Designing a minibinder against the anti-adapter protein IraP from Yersiniaceae

Target sequence: MKNLVADVLIKMSKIEVETKDLTAQVEAQSLVLAALILTVDRALAENVSQTINQAIVSAETDFEGIVSSDVVLLRSHLNRLLTLPKLVKAKSE

Starting binder: SKQKKILFDVFIVLLSDAENAEKKYKEQIKDFEGIDKSEVSFLKSLVRRTKLVIYILKYLIKKFS

Predicted structure:
Amino acid sequence: MKNLVADVLIKMSKIEVETKDLTAQVEAQSLVLAALILTVDRALAENVSQTINQAIVSAETDFEGIVSSDVVLLRSHLNRLLTLPKLVKAKSE
Amino acid sequence: SKQKKILFDVFIVLLSDAENAEKKYKEQIKDFEGIDKSEVSFLKSLVRRTKLVIYILKYLIKKFS
Repeated sequence: MKNLVADVLIKMSKIEVETKDLTAQVEAQSLVLAALILTVDRALAENVSQTINQAIVSAETDFEGIVSSDVVLLRSHLNRLLTLPKLVKAKSE
Repeated sequence: SKQKKILFDVFIVLLSDAENAEKKYKEQIKDFEGIDKSEVSFLKSLVRRTKLVIYILKYLIKKFS
């Protein structure tokens, strides 16, 4: 009996469901982030930004199993988001 | 302040989401173990990255508690 085709179709269905779920999560987080950026006090936003950087430095020292490519990827996305208030200000020229 | 409390609550929700994602990925590893090594390897990388995010969220929660 040939089960390989059924196994592939099940796996593809699971990947599709997972992708849709992750996409929805990212979309929801982006909406909440936009609302928070527009309403948060600038001093508090800077404190959060500094704390995230401190957490990453702490993880590079203390988190067992840390992989540098994971940190690089995370920092890339964080840098874009944490400079967002500066980008909005620069574009309003 | 009210904004600090809101951020703390957001970090709590995000931590719950990350922990649920880790659990889901670990269950999916079991589904593909012995079937597709490439998928298992990919899912393990997702668990690894999720654990890093959990670490950061716990750090934030501690600092903003």

Every structure and effect described here comes from computer prediction rather than measurement.

Q: The starting binder is the first template. Would K to H at position 24 and R to Y at position 48 be worth keeping?

A: No, predicted binding declines. Binder K24 only grazes target D21, but R48 rests on target V67 and forms a salt bridge with D70, which tyrosine cannot do. That loss is a plausible cause, though the mutant cannot be placed reliably on the target.

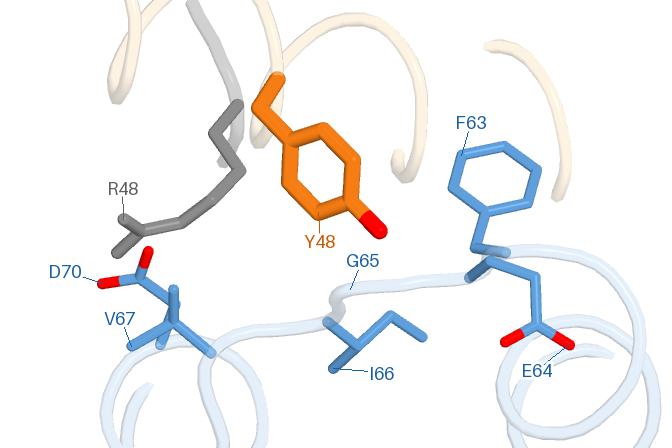
R to Y at position 48 near target V67 and D70, with the old side chain gray, the new one orange and target residues blue. Dashes in these pictures mark polar contacts in a single prediction; the text counts only contacts that most of the models share.

Q: What is the predicted effect of K to R at position 4 with I to V at position 56?

A: Negligible. Binder R4 brushes target L44, as lysine does, and also N47. The smaller V56 still meets target A55, so the trimming seems tolerated. The template stays.

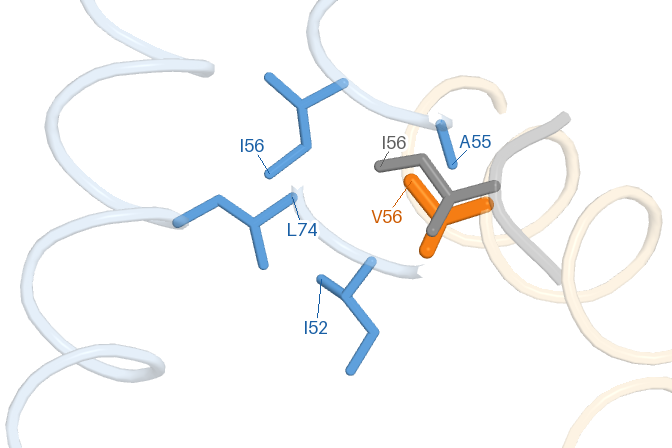
I to V at position 56, with target I52, A55, I56 and L74.

Q: Is a mutant with Y to V at position 55 and F to Q at position 64 a stronger predicted binder than the template?

A: No, far weaker. Binder Y55 hydrogen-bonds to target S58 and covers A59 and F63, while F64 lies against target N47, V48 and T51. The mutant has no dependable modelled position, but removing both rings from the second helix probably sacrifices much buried surface.

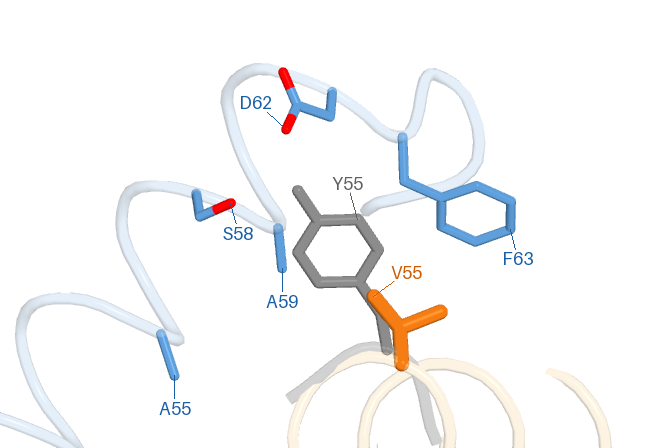
Y to V at position 55, with target S58, A59 and F63.

Q: Do S to E at position 38 and I to V at position 56 reduce predicted affinity?

A: No, it seems steady. Binder position 38 makes no lasting contact with either side chain, and V56 again keeps its hold on target A55. Neither edit is adopted.

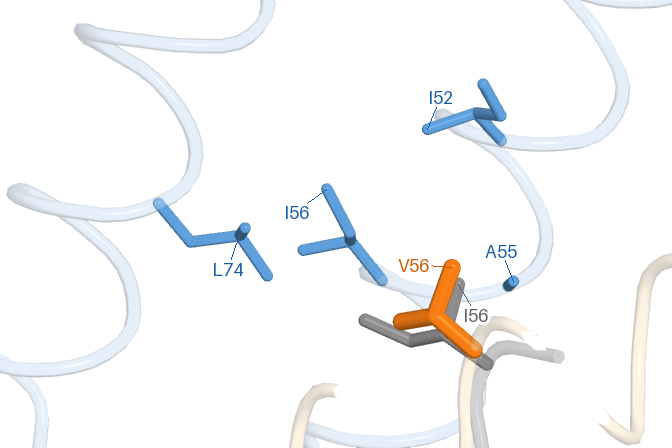
I to V at position 56, beside target A55 and I56.

Q: Would I regret ordering K to I at position 24 with F to M at position 32?

A: Not on this prediction: binding improves. On the binder's first helix, I24 trades lysine's glancing contact with target D21 for packing against E18 and L22, while position 32 shifts from target K11 to I15. Both now meet hydrophobic partners, which may outweigh binder E27 approaching the like-charged target E18. This mutant becomes the template.

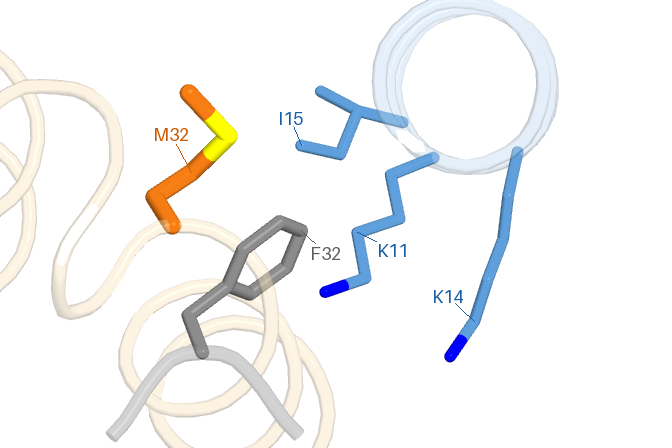
F to M at position 32, with target K11, K14 and I15.

Q: What would you expect N to R at position 20 and K to S at position 63 to do to binding?

A: Probably strengthen it. Binder N20 has no stable partner, whereas the longer, positive arginine forms a salt bridge with target D21 and a hydrogen bond with Q25. S63 gives up most of lysine's contact with target T51, so R20 is the likelier contributor. Both edits enter the template.

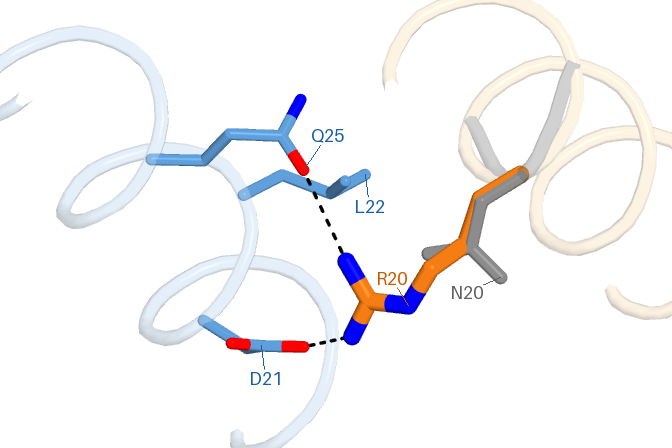
N to R at position 20, with target D21, L22 and Q25.

Q: Would I to Y at position 24 and F to Y at position 64 be worth adopting?

A: No, predicted binding falls sharply. Binder Y24 hardly reaches target E18 and L22, where isoleucine sits snugly. Y64 adds hydrogen bonds to target N47, T51 and the nearby backbone, but binder F11 loses target V48 and binder D31 loses its packing on target K11. The new bonds apparently cannot repay the disturbed packing.

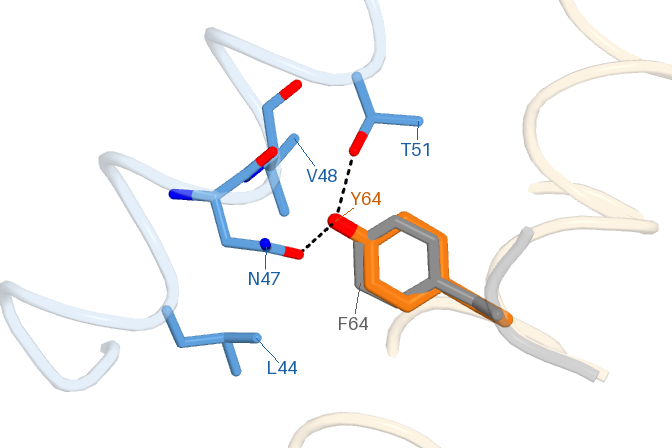
F to Y at position 64, with target N47, V48 and T51.

Q: In brief, what is the modelled effect of A to K at position 21 with Y to K at position 55?

A: Steep decline. Binder K21 presses more closely on target L22 than alanine does, but brings a charge to a hydrophobic residue. K55 retains target A59 and F63 yet loses the hydrogen bond to S58, and binder L52 slips from target F63 to I66. A flexible lysine seems a poor substitute for the ring.

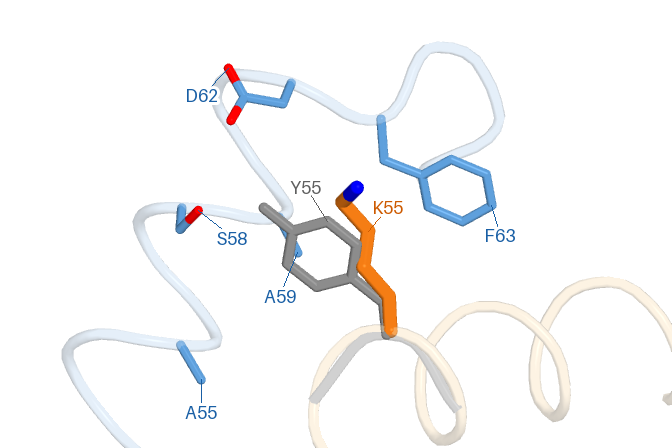
Y to K at position 55, with target S58, A59 and F63.

Q: With I to F at position 24 and D to E at position 31, is the binder predicted to be stronger?

A: No, much weaker. Binder F24 still contacts target E18 and L22, but binder Q28 loses its hydrogen bond to E18, perhaps displaced by the ring. Binder D31 packs against target K11 and pairs with K14, whereas the longer glutamate pairs with K11 instead.

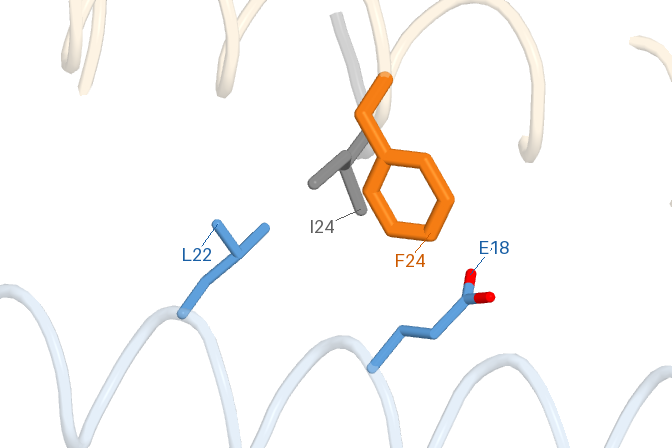
I to F at position 24, with target E18 and L22.

Q: Do I to V at position 24 and F to E at position 64 lower predicted affinity?

A: Yes, it seems to decrease. Binder V24 preserves the contacts with target E18 and L22. E64, however, abandons target N47, V48 and T51, and binder F11 also leaves V48. Replacing a hydrophobic ring with a charge is the likelier culprit.

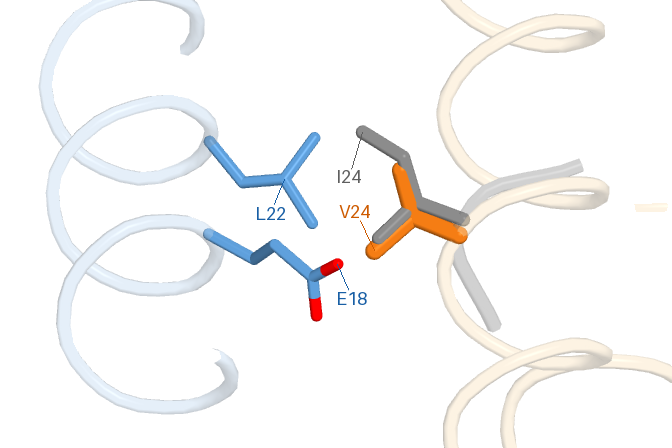
I to V at position 24, with target E18 and L22.

Q: Would I regret ordering I to V at position 24 with I to A at position 56?

A: Probably; modelled binding gets far worse. This time binder V24 loses target L22, and A56 scarcely touches target A55 and I56, both of which isoleucine packs against. Binder R48 and L52 also lose packing on target V67 and F63, respectively. Valine is tolerated at 56, but alanine may be too small.

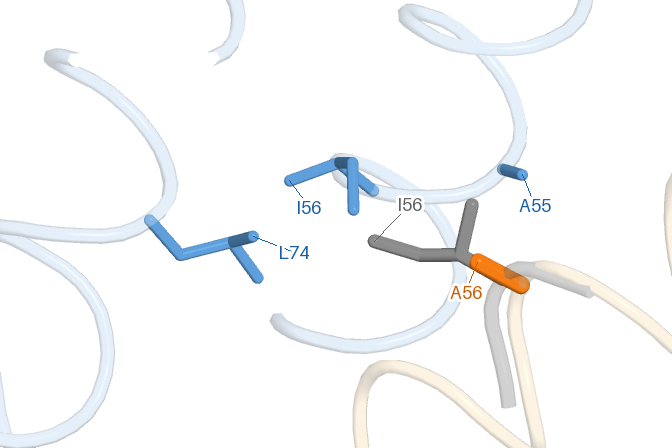
I to A at position 56, with target A55, I56 and L74.

Q: What should I expect from I to F at position 35 and L to F at position 52?

A: Probably weaker binding. In the binder's loop, F35 adds target L4 to the existing contact with V8. F52 keeps leucine's partners, target F63 and L74, and adds I56, A59, D70 and V71, while binder I56 loses target I56. Crowding is possible, but the contacts do not clearly explain the decline.

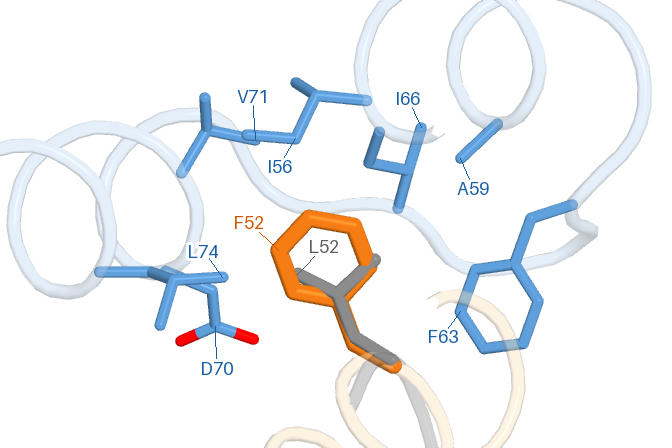
L to F at position 52, with target I56, A59, F63, D70, V71 and L74.

Q: Would R to N at position 20 and D to E at position 31 be worth keeping?

A: No, predicted binding declines. Binder N20 forfeits arginine's links to target D21 and Q25. E31 keeps the salt bridge with target K14 but stops packing against K11. The result supports a role for R20, though glutamate may share the blame.

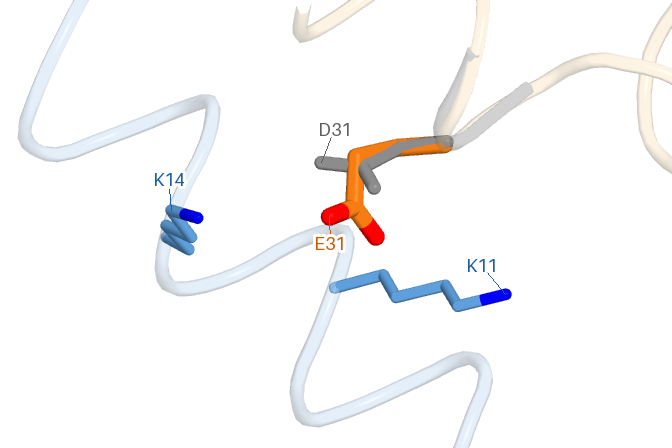
D to E at position 31, with target K11 and K14.

Q: Briefly, what is the predicted consequence of D to Y at position 17 with F to V at position 64?

A: A large decline. Binder Y17 lies against target Q25 and Q29 but lacks aspartate's hydrogen bond to Q29, and binder R20 loses its bond to Q25. V64, probably too short, leaves the patch around target V48 that phenylalanine covers. Either edit could be responsible.

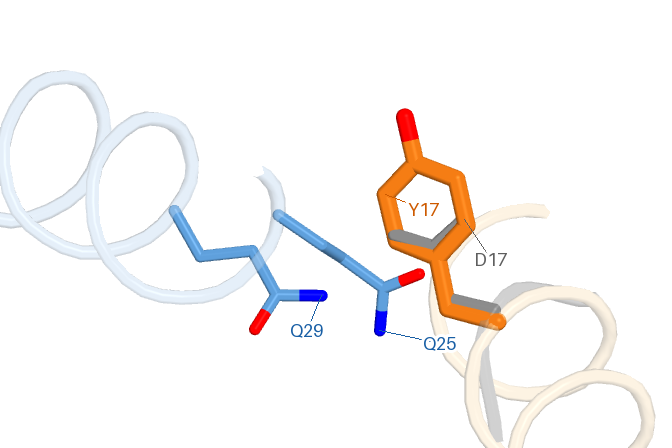
D to Y at position 17, with target Q25 and Q29.

Q: Do R to N at position 49 and Y to H at position 59 make a stronger predicted binder?

A: No, a weaker one. Binder R49 rests against target D70, while the shorter, neutral asparagine finds no steady partner. Y59 spans target T51, Q54, A55 and S58, but histidine keeps only A55. New packing by neighboring binder residues apparently fails to compensate.

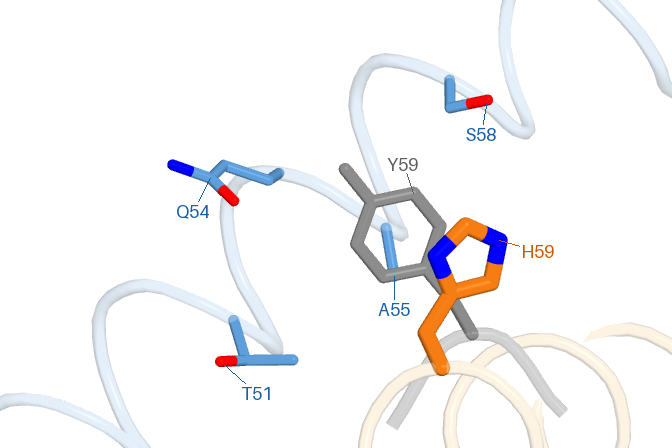
Y to H at position 59, with target T51, Q54, A55 and S58.

Q: Do K to R at position 4 and V to G at position 53 reduce predicted affinity?

A: No, it seems to increase. Binder R4 again just skims target L44 and N47, and position 53 has no steady contact before or after. Binder L52 gains packing against target D70, but the contacts leave the improvement largely unexplained. Both edits are kept.

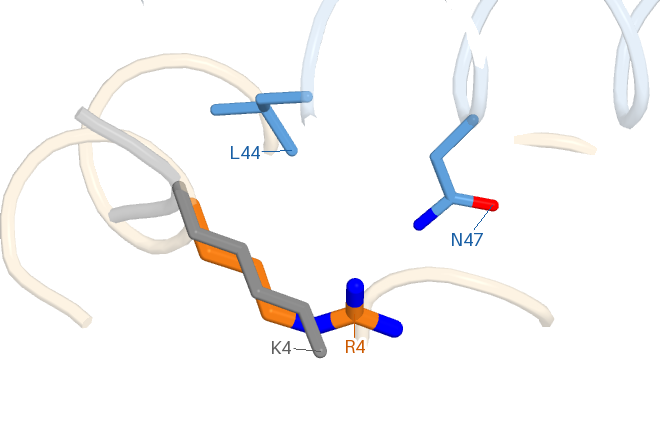
K to R at position 4, with target L44 and N47.

This mutant is the best overall and is predicted to bind far better than the start. It carries R4, R20, I24, M32, G53 and S63.

Final binder: SKQRKILFDVFIVLLSDAERAEKIYKEQIKDMEGIDKSEVSFLKSLVRRTKLGIYILKYLIKSFS

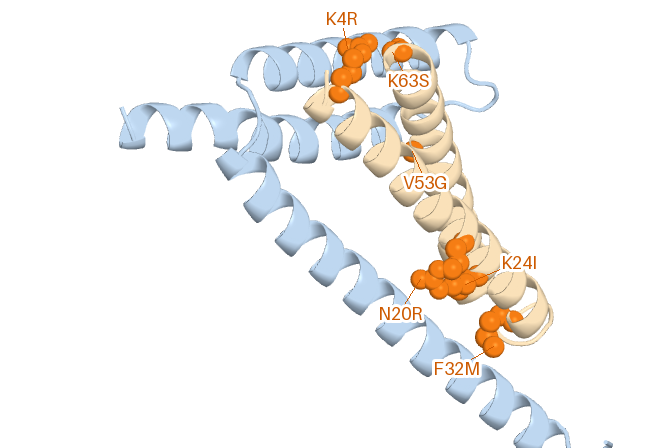
The final complex, with the target pale blue, the binder pale orange and side chains that differ from the start as orange spheres.

Because edits come in pairs, preferences at single positions are inferences. On the binder's first helix, the predictions favor medium-sized hydrophobic side chains at 24 and 32, against target L22 and I15. They also favor matched polar partners: D17 for target Q29, R20 for D21 and Q25, Q28 for E18, and D31 for K14.

On the second helix, they favor arginines at 48 and 49 facing target D70, leucine at 52 against F63 and L74, and isoleucine or valine at 56 against A55. Tyrosines at 55 and 59 and phenylalanine at 64 cover the target helix from N47 to A59. The changes to avoid, by these predictions, are replacing those rings, shrinking 56 to alanine and putting aromatic side chains at 24 or 52.